Engineer: A tyrosine sits on the strand where our minibinder docks against its target, a BppU N-terminal domain-containing protein.

The target is: MAKIKQTTPTHDFVVPQGEDFIFQLKLYTGDNTGKQPLNITGYQFRCEVREEAGDDSPAMTADCHIVNNVSGIVEIHFKADDSDTLELDGTYYGELSQYTYDVFEVDSDGLEKRILCGYLYVSPSVSNR

The starting binder is: MEEREAPFVIFYEKDGEVESEEFSDEEEAERRFNALAEGGDLLIAEIWFFATEEERERYRRRR

Structure prediction before any mutation:
């Protein structure tokens, strides 16, 4: 297969505005003899959400925290209070507003790597005023 | 199917391309991931949103 290679895993999310949305990443450094969890002791993670990748500042920043450093598990949290502040273009639950996001890891030596990216589609909510 | 339909996603590199596969069952995703590792594919990550009933229960009980 001849494709332009983009090496960052890509996944899109749909979240209601004003809802806490949480997911976990389980990271590996596997080889052809089996999977090996990545020990992320001393790592840091960053997840920013923008309307467009080139914007000067993020529309919101997700909380990232290490759940299990030996097993390579980090939790990403799009907070309800943060998404509640977004000015969406949509006027009902089915009219999604498209944002872009990525997750960077910063290893213990300070080296940064984009490990996940995609679109974050935000659905307008009626409640939570 | 629950929200998001397939809450377990695996990512791996094959022949220099990142591939993904989605699963509704955690054990099935783990078996597939392990099989890919034995086949020599480069393993990258898993995403588990609403990944386990325990994780969803923790979320519902958060402070």
């Amino acid at each position: 297969m001849a494709k332009i290679k983009q090496t960052t895993p890509t996944h899109d999310f749909v979240v209601p505005q004003g809802e806490d949305f949480i997911f976990q990443l389980k990271l590996y450094t596997g080889d052809n003899t089996g999977k090996q969890p990545l020990n992320i002791t001393g790592y840091q993670f960053r997840c920013e959400v923008r309307e467009e990748a080139g914007d000067d500042s993020p529309a919101m920043t997700a909380d990232c925290h290490i759940v299990n450093n030996v097993s390579g598990i980090v939790e990403i949290h799009f907070k309800a209070d943060d998404s509640d502040t977004l000015e969406l273009d949509g006027t009902y639950y089915g009219e999604l507003s498209q944002y872009t996001y990525d997750v960077f890891e910063v290893d213990s030596d300070g080296l940064e790597k984009r490990i996940l990216c995609g679109y974050l589609y935000v659905s307008p909510s009626v409640s939570n005023r | 199917m629950e929200e998001r339909e397939a809450p377990f996603v695996i990512f791996y590199e094959k022949d220099g391309e990142v591939e993904s596969e989605e699963f509704s069952d955690e054990e099935e995703a783990e078996r597939r991931f392990n099989a890919l590792a034995e086949g020599g594919d480069l393993l990258i990550a898993e995403i588990w949103f609403f990944a386990t009933e325990e994780e969803r229960e923790r979320y519902r009980r958060r402070r």

Analyst: That is target Y28. The binder's third strand pairs with it and with target K26 and Q24 through backbone hydrogen bonds. These structures and binding effects, however believable, are computed rather than measured.

Engineer: Round one is F11Q+E30Y. Binder F11 rests against target P9, T10 and L116, while E30 forms salt bridges with target K26 and K35. Is this predicted to be the better binder?

Analyst: No, predicted worse, with no reliable pose. Losing either the nonpolar packing or the charge pairing could be responsible.

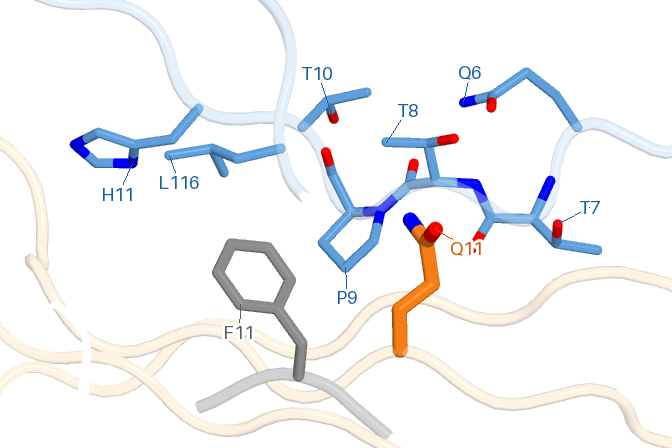
F11Q near target P9, T10 and L116, with the old side chain gray, the new one orange and target residues blue. Throughout, dashed lines are the polar contacts of just the one model drawn; the discussion ignores those that don't recur across predictions.

Engineer: Binder L43, on the third strand, leans on target K35. Should L43S go forward?

Analyst: No, it is expected to undermine binding. No convincing pose emerges, perhaps because serine is too small and polar to cover lysine's hydrocarbon stem.

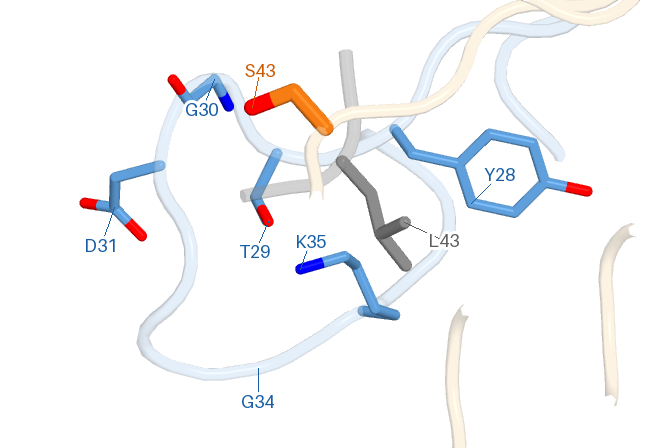
L43S near target Y28 and K35.

Engineer: Binder A37, in the first helix, touches target G34. Any benefit from A37N?

Analyst: No predicted benefit, no harm. Asparagine gains packing and a backbone hydrogen bond with target K35, but the pose shifts and binder E30 and F33 release that lysine, apparently an even trade. The starting design remains the template, our running best.

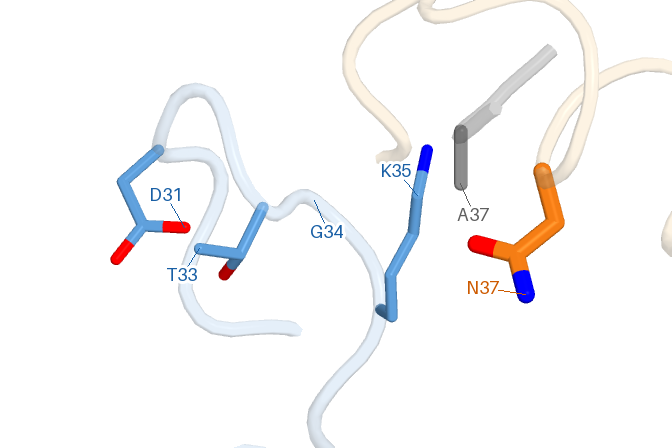
A37N beside target G34 and K35.

Engineer: Binder loop residue F49 lies against target F21 and F23. Would you keep F49D or drop it?

Analyst: Keep it; predicted binding improves greatly, making this the template. Aspartate only grazes target F13, F21, I22 and F23, so the contacts don't explain the gain.

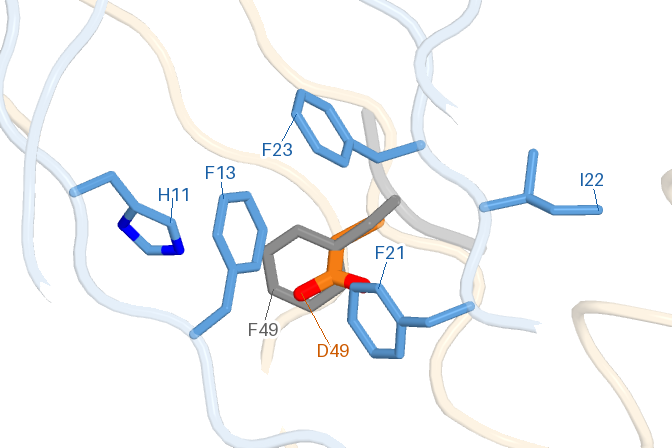
F49D near target F13, F21 and F23.

Engineer: Binder V18, on the second strand, contacts target T7 and P9. Is V18I predicted to bind better?

Analyst: No, predicted worse. Isoleucine also reaches target Q6 and T8, so the extra contact doesn't help, for reasons that are unclear.

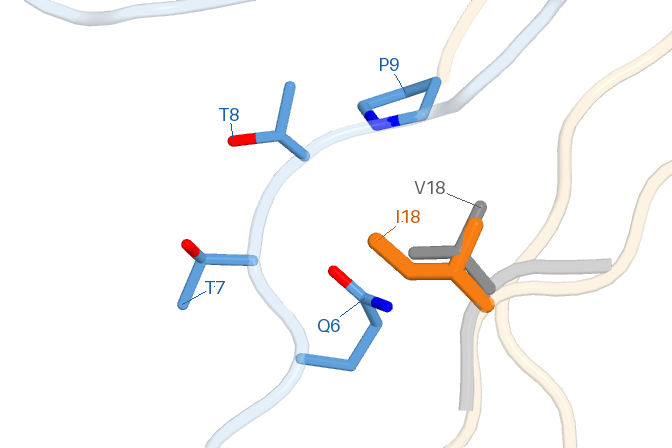
V18I along target Q6, T7, T8 and P9.

Engineer: Should F11L+E22T+F50T+R63Y advance? Binder F11 covers target P9, T10 and L116, E22 grazes target H11, F50 meets target Q24, and R63 has no stable partner.

Analyst: No, modelled binding falls sharply. L11 retains only target P9, T50 still meets target Q24, and T22 and Y63 hold nothing steadily. Reduced coverage at position 11 is a plausible cause, though not isolated.

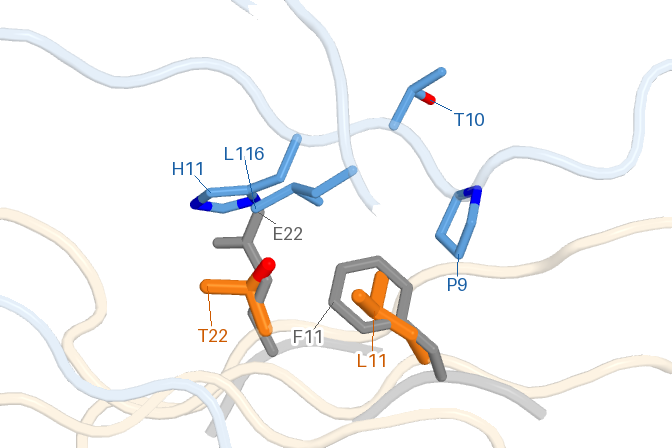
F11L and E22T near target P9, T10 and H11.

Engineer: Binder E17, on the second strand, just brushes target Q6. Any benefit from E17I?

Analyst: None. It's a large predicted liability. Isoleucine makes no lasting contact, and the interface offers little explanation.

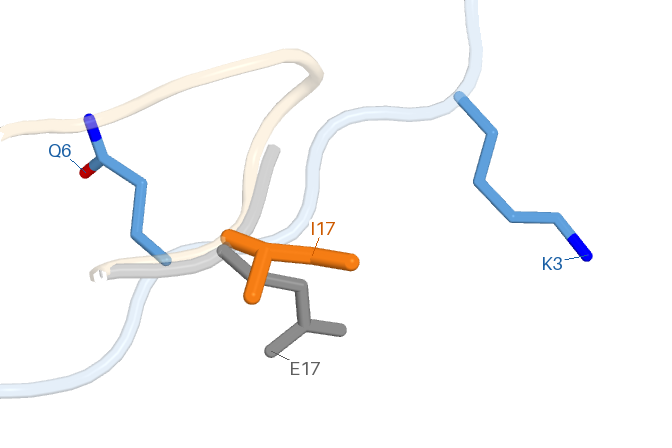
E17I near target K3 and Q6.

Engineer: Binder A45, in the pairing strand, lightly touches target K26, L27 and Y28. Keep A45P or drop it?

Analyst: Drop it; predicted binding suffers badly, and the pose becomes uncertain. Proline lacks an amide hydrogen and restricts the backbone, so it probably distorts the strand.

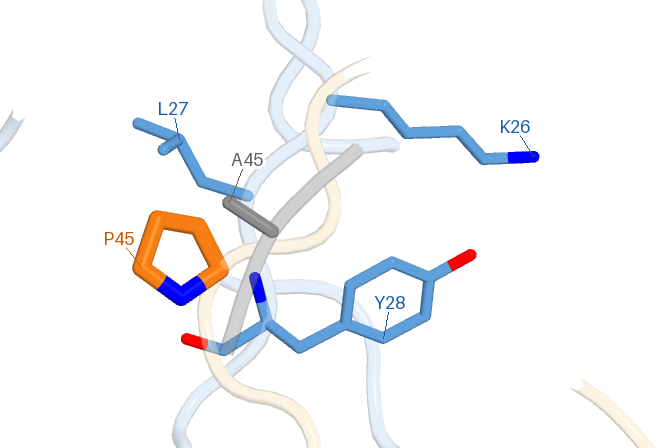
A45P laid onto the earlier design's pose, beside target K26, L27 and Y28.

Engineer: Is V18I+R63E predicted to be better? Binder V18 contacts target T7 and P9, while terminal R63 has no steady partner.

Analyst: Yes, predicted better, and it becomes the template. I18 adds target T8, and E63 makes a backbone hydrogen bond with target K26. Binder R56 bonds to target Q24 and R60 meets target V67, although F11 loses target L116. Since V18I alone hurts, R63E probably drives the gain, perhaps by helping the arginine-rich tail settle.

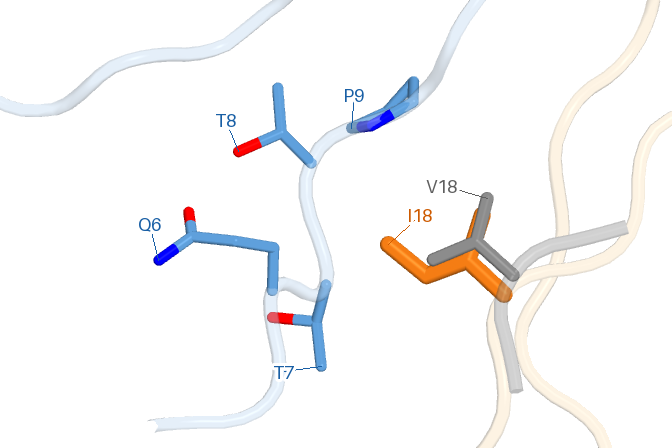
V18I beside target T7, T8 and P9.

Engineer: Binder L43 now contacts target Y28 and K35 and pairs with target G30, while A45 skims the target strand. Should L43I+A45L go forward?

Analyst: No, it is expected to weaken binding severely. L45 reaches target P9 and L27, but I43 keeps only target Y28, and the tail loses hydrogen bonds to target Q24, N68 and S71. Branching near the backbone may fit poorly at 43, though neither mutation is isolated.

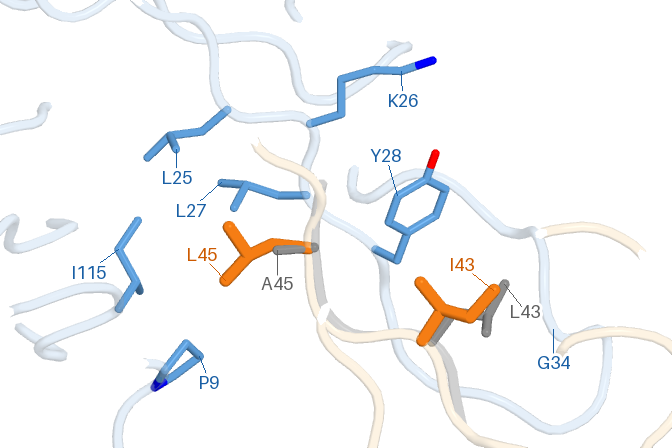
L43I+A45L near target P9, L27 and Y28.

Engineer: Binder loop residue R4 lies on target F21, and strand residue I47 nestles among target H11, F13 and L116. Any benefit from R4E+I47V?

Analyst: None; it's a predicted liability. E4 disengages, V47 trades target H11 for L25, and the tail loosens. Either shortened side chain could cost useful packing.

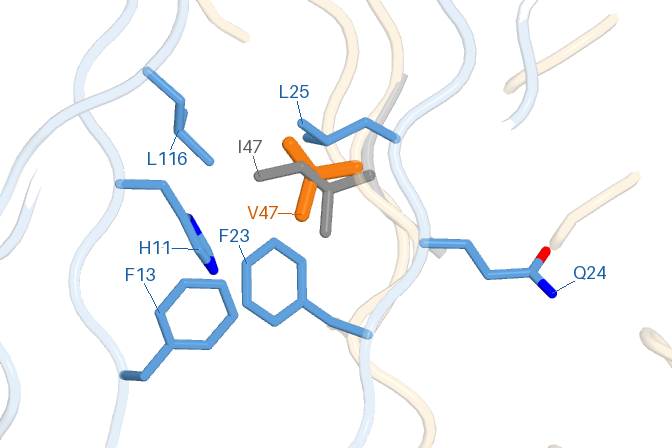
I47V among target H11, F13, L25 and L116.

Engineer: Binder F11 covers target P9 and T10, and I47 occupies that same patch by target L116. Keep F11M+I47F or drop it?

Analyst: Drop it; computed binding suffers greatly, with no dependable pose. Phenylalanine may crowd the patch, or methionine may poorly replace a flat ring.

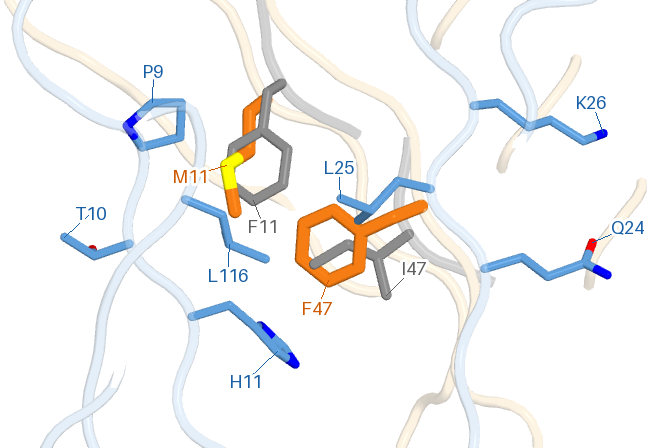
F11M+I47F near target P9, T10, H11 and L116.

Engineer: Binder E13, on the first strand, has no steady contact, while E63 bonds to target K26. Is E13L+E63R predicted to be better?

Analyst: No, predicted far worse. L13 stays unengaged, R63 merely brushes target V67 and N68, and tail hydrogen bonds disappear. That fits a preference for glutamate at 63, though E13L may contribute.

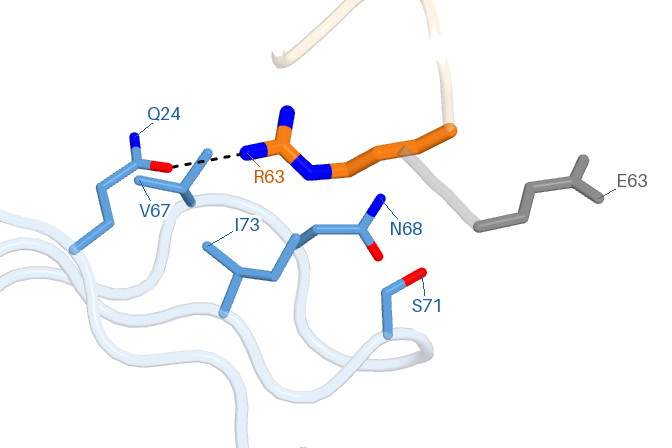
E63R near target V67, N68 and S71.

Engineer: Should F11L+L43H+D49H+E63K advance? The old residues respectively cover target P9 and T10, contact target Y28 and K35, graze target F21 through F23, and bond to target K26.

Analyst: No, predicted binding drops steeply and no trustworthy pose remains. Several parts of the interface change together, so no single mutation takes the blame.

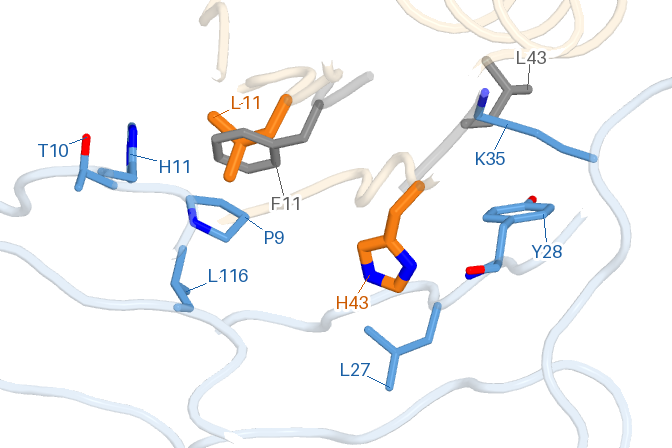
F11L and L43H near target P9, T10, Y28 and K35.

Engineer: Any benefit from R4G alone, removing the binder side chain that lies on target F21?

Analyst: None; it's a major predicted liability. That contact vanishes, along with tail contacts to target Q24, V67 and N68. As in the R4E round, arginine's long stem may be missed against the ring.

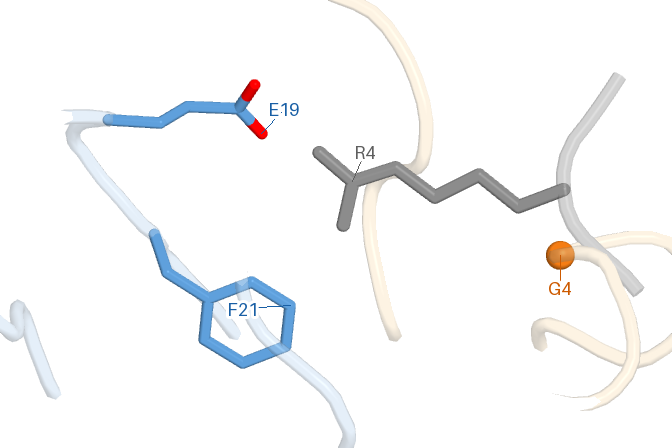
R4G near target E19 and F21.

Engineer: Binder I44 pairs backbone to backbone with target Y28. Keep I44L or drop it?

Analyst: Drop it; modelled binding suffers heavily. The pairing survives and binder F50 gains another with target I22, but tail contacts are lost. Isoleucine's stronger strand preference may help position the binder.

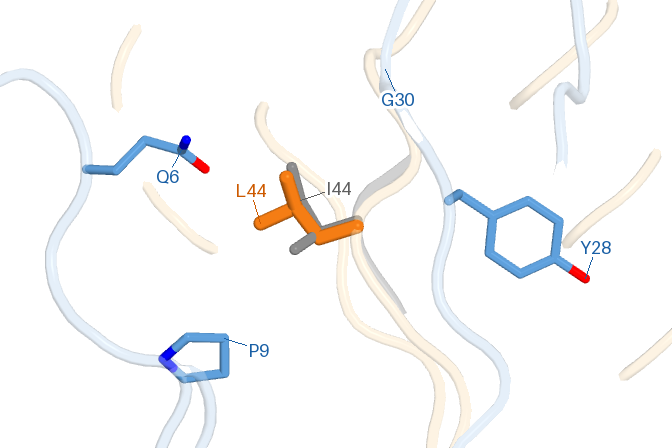
I44L near target P9, Y28 and G30.

Engineer: Is I18V+F33Y+L42K+A45L predicted to be better? Binder I18 contacts target T7 through P9, helix residue F33 meets target Y28 and K35, strand residue L42 spans target G30 through N32, and A45 skims target L25 through Y28.

Analyst: Yes, predicted better, so it becomes the template. V18 only grazes target T7, Y33 keeps both partners, K42 retains target G30, and L45 reaches target P9 and L27. Binder I47 adds target L25, while L43 loses its bond to target G30. Fuller nonpolar packing may help, but A45L also appears in a losing variant and cannot take the credit alone.

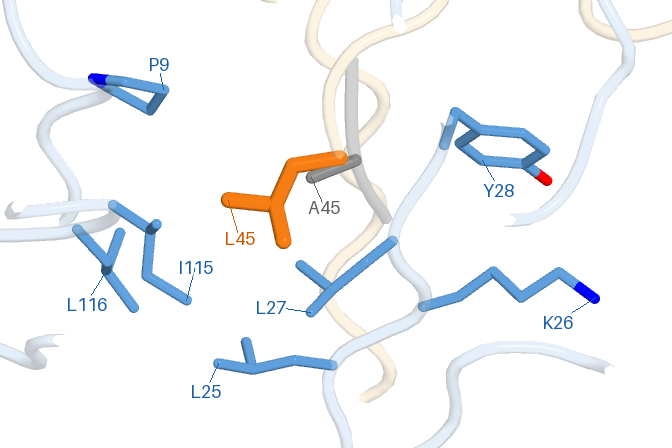
A45L near target P9, L25 and L27.

Engineer: Which design is best overall?

Analyst: That one, carrying F33Y+L42K+A45L+F49D+R63E. It has a confidently modelled interface and is predicted to bind far better than the start.

Its sequence is: MEEREAPFVIFYEKDGEVESEEFSDEEEAERRYNALAEGGDKLILEIWDFATEEERERYRRRE

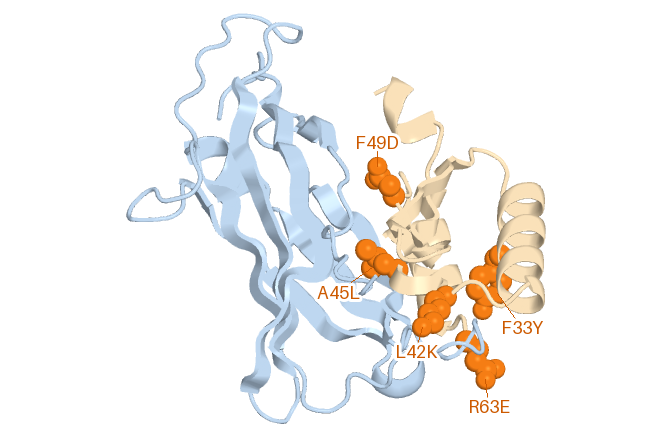
The final complex, with the target pale blue, the binder pale orange and side chains that differ from the start as orange spheres.

Engineer: What does this target want from a binder?

Analyst: The predictions favor a strand whose I44, E46 and W48 pair with target Y28, K26 and Q24. Around it, they favor an aromatic ring at binder position 11 over target P9 and T10, another at 33 with leucine at 43 against target Y28 and K35, and isoleucine at 47 by target F13 and L116. Leucine at 45 fits in the final combination.

Farther out on the binder, they favor arginine at 4, aspartate over phenylalanine at 49, and glutamate ending a tail that reaches target Q24, K26 and N68. They argue against proline in the pairing strand, serine at 43, and assuming that a conservative swap like I44L or a peripheral one like E17I is harmless.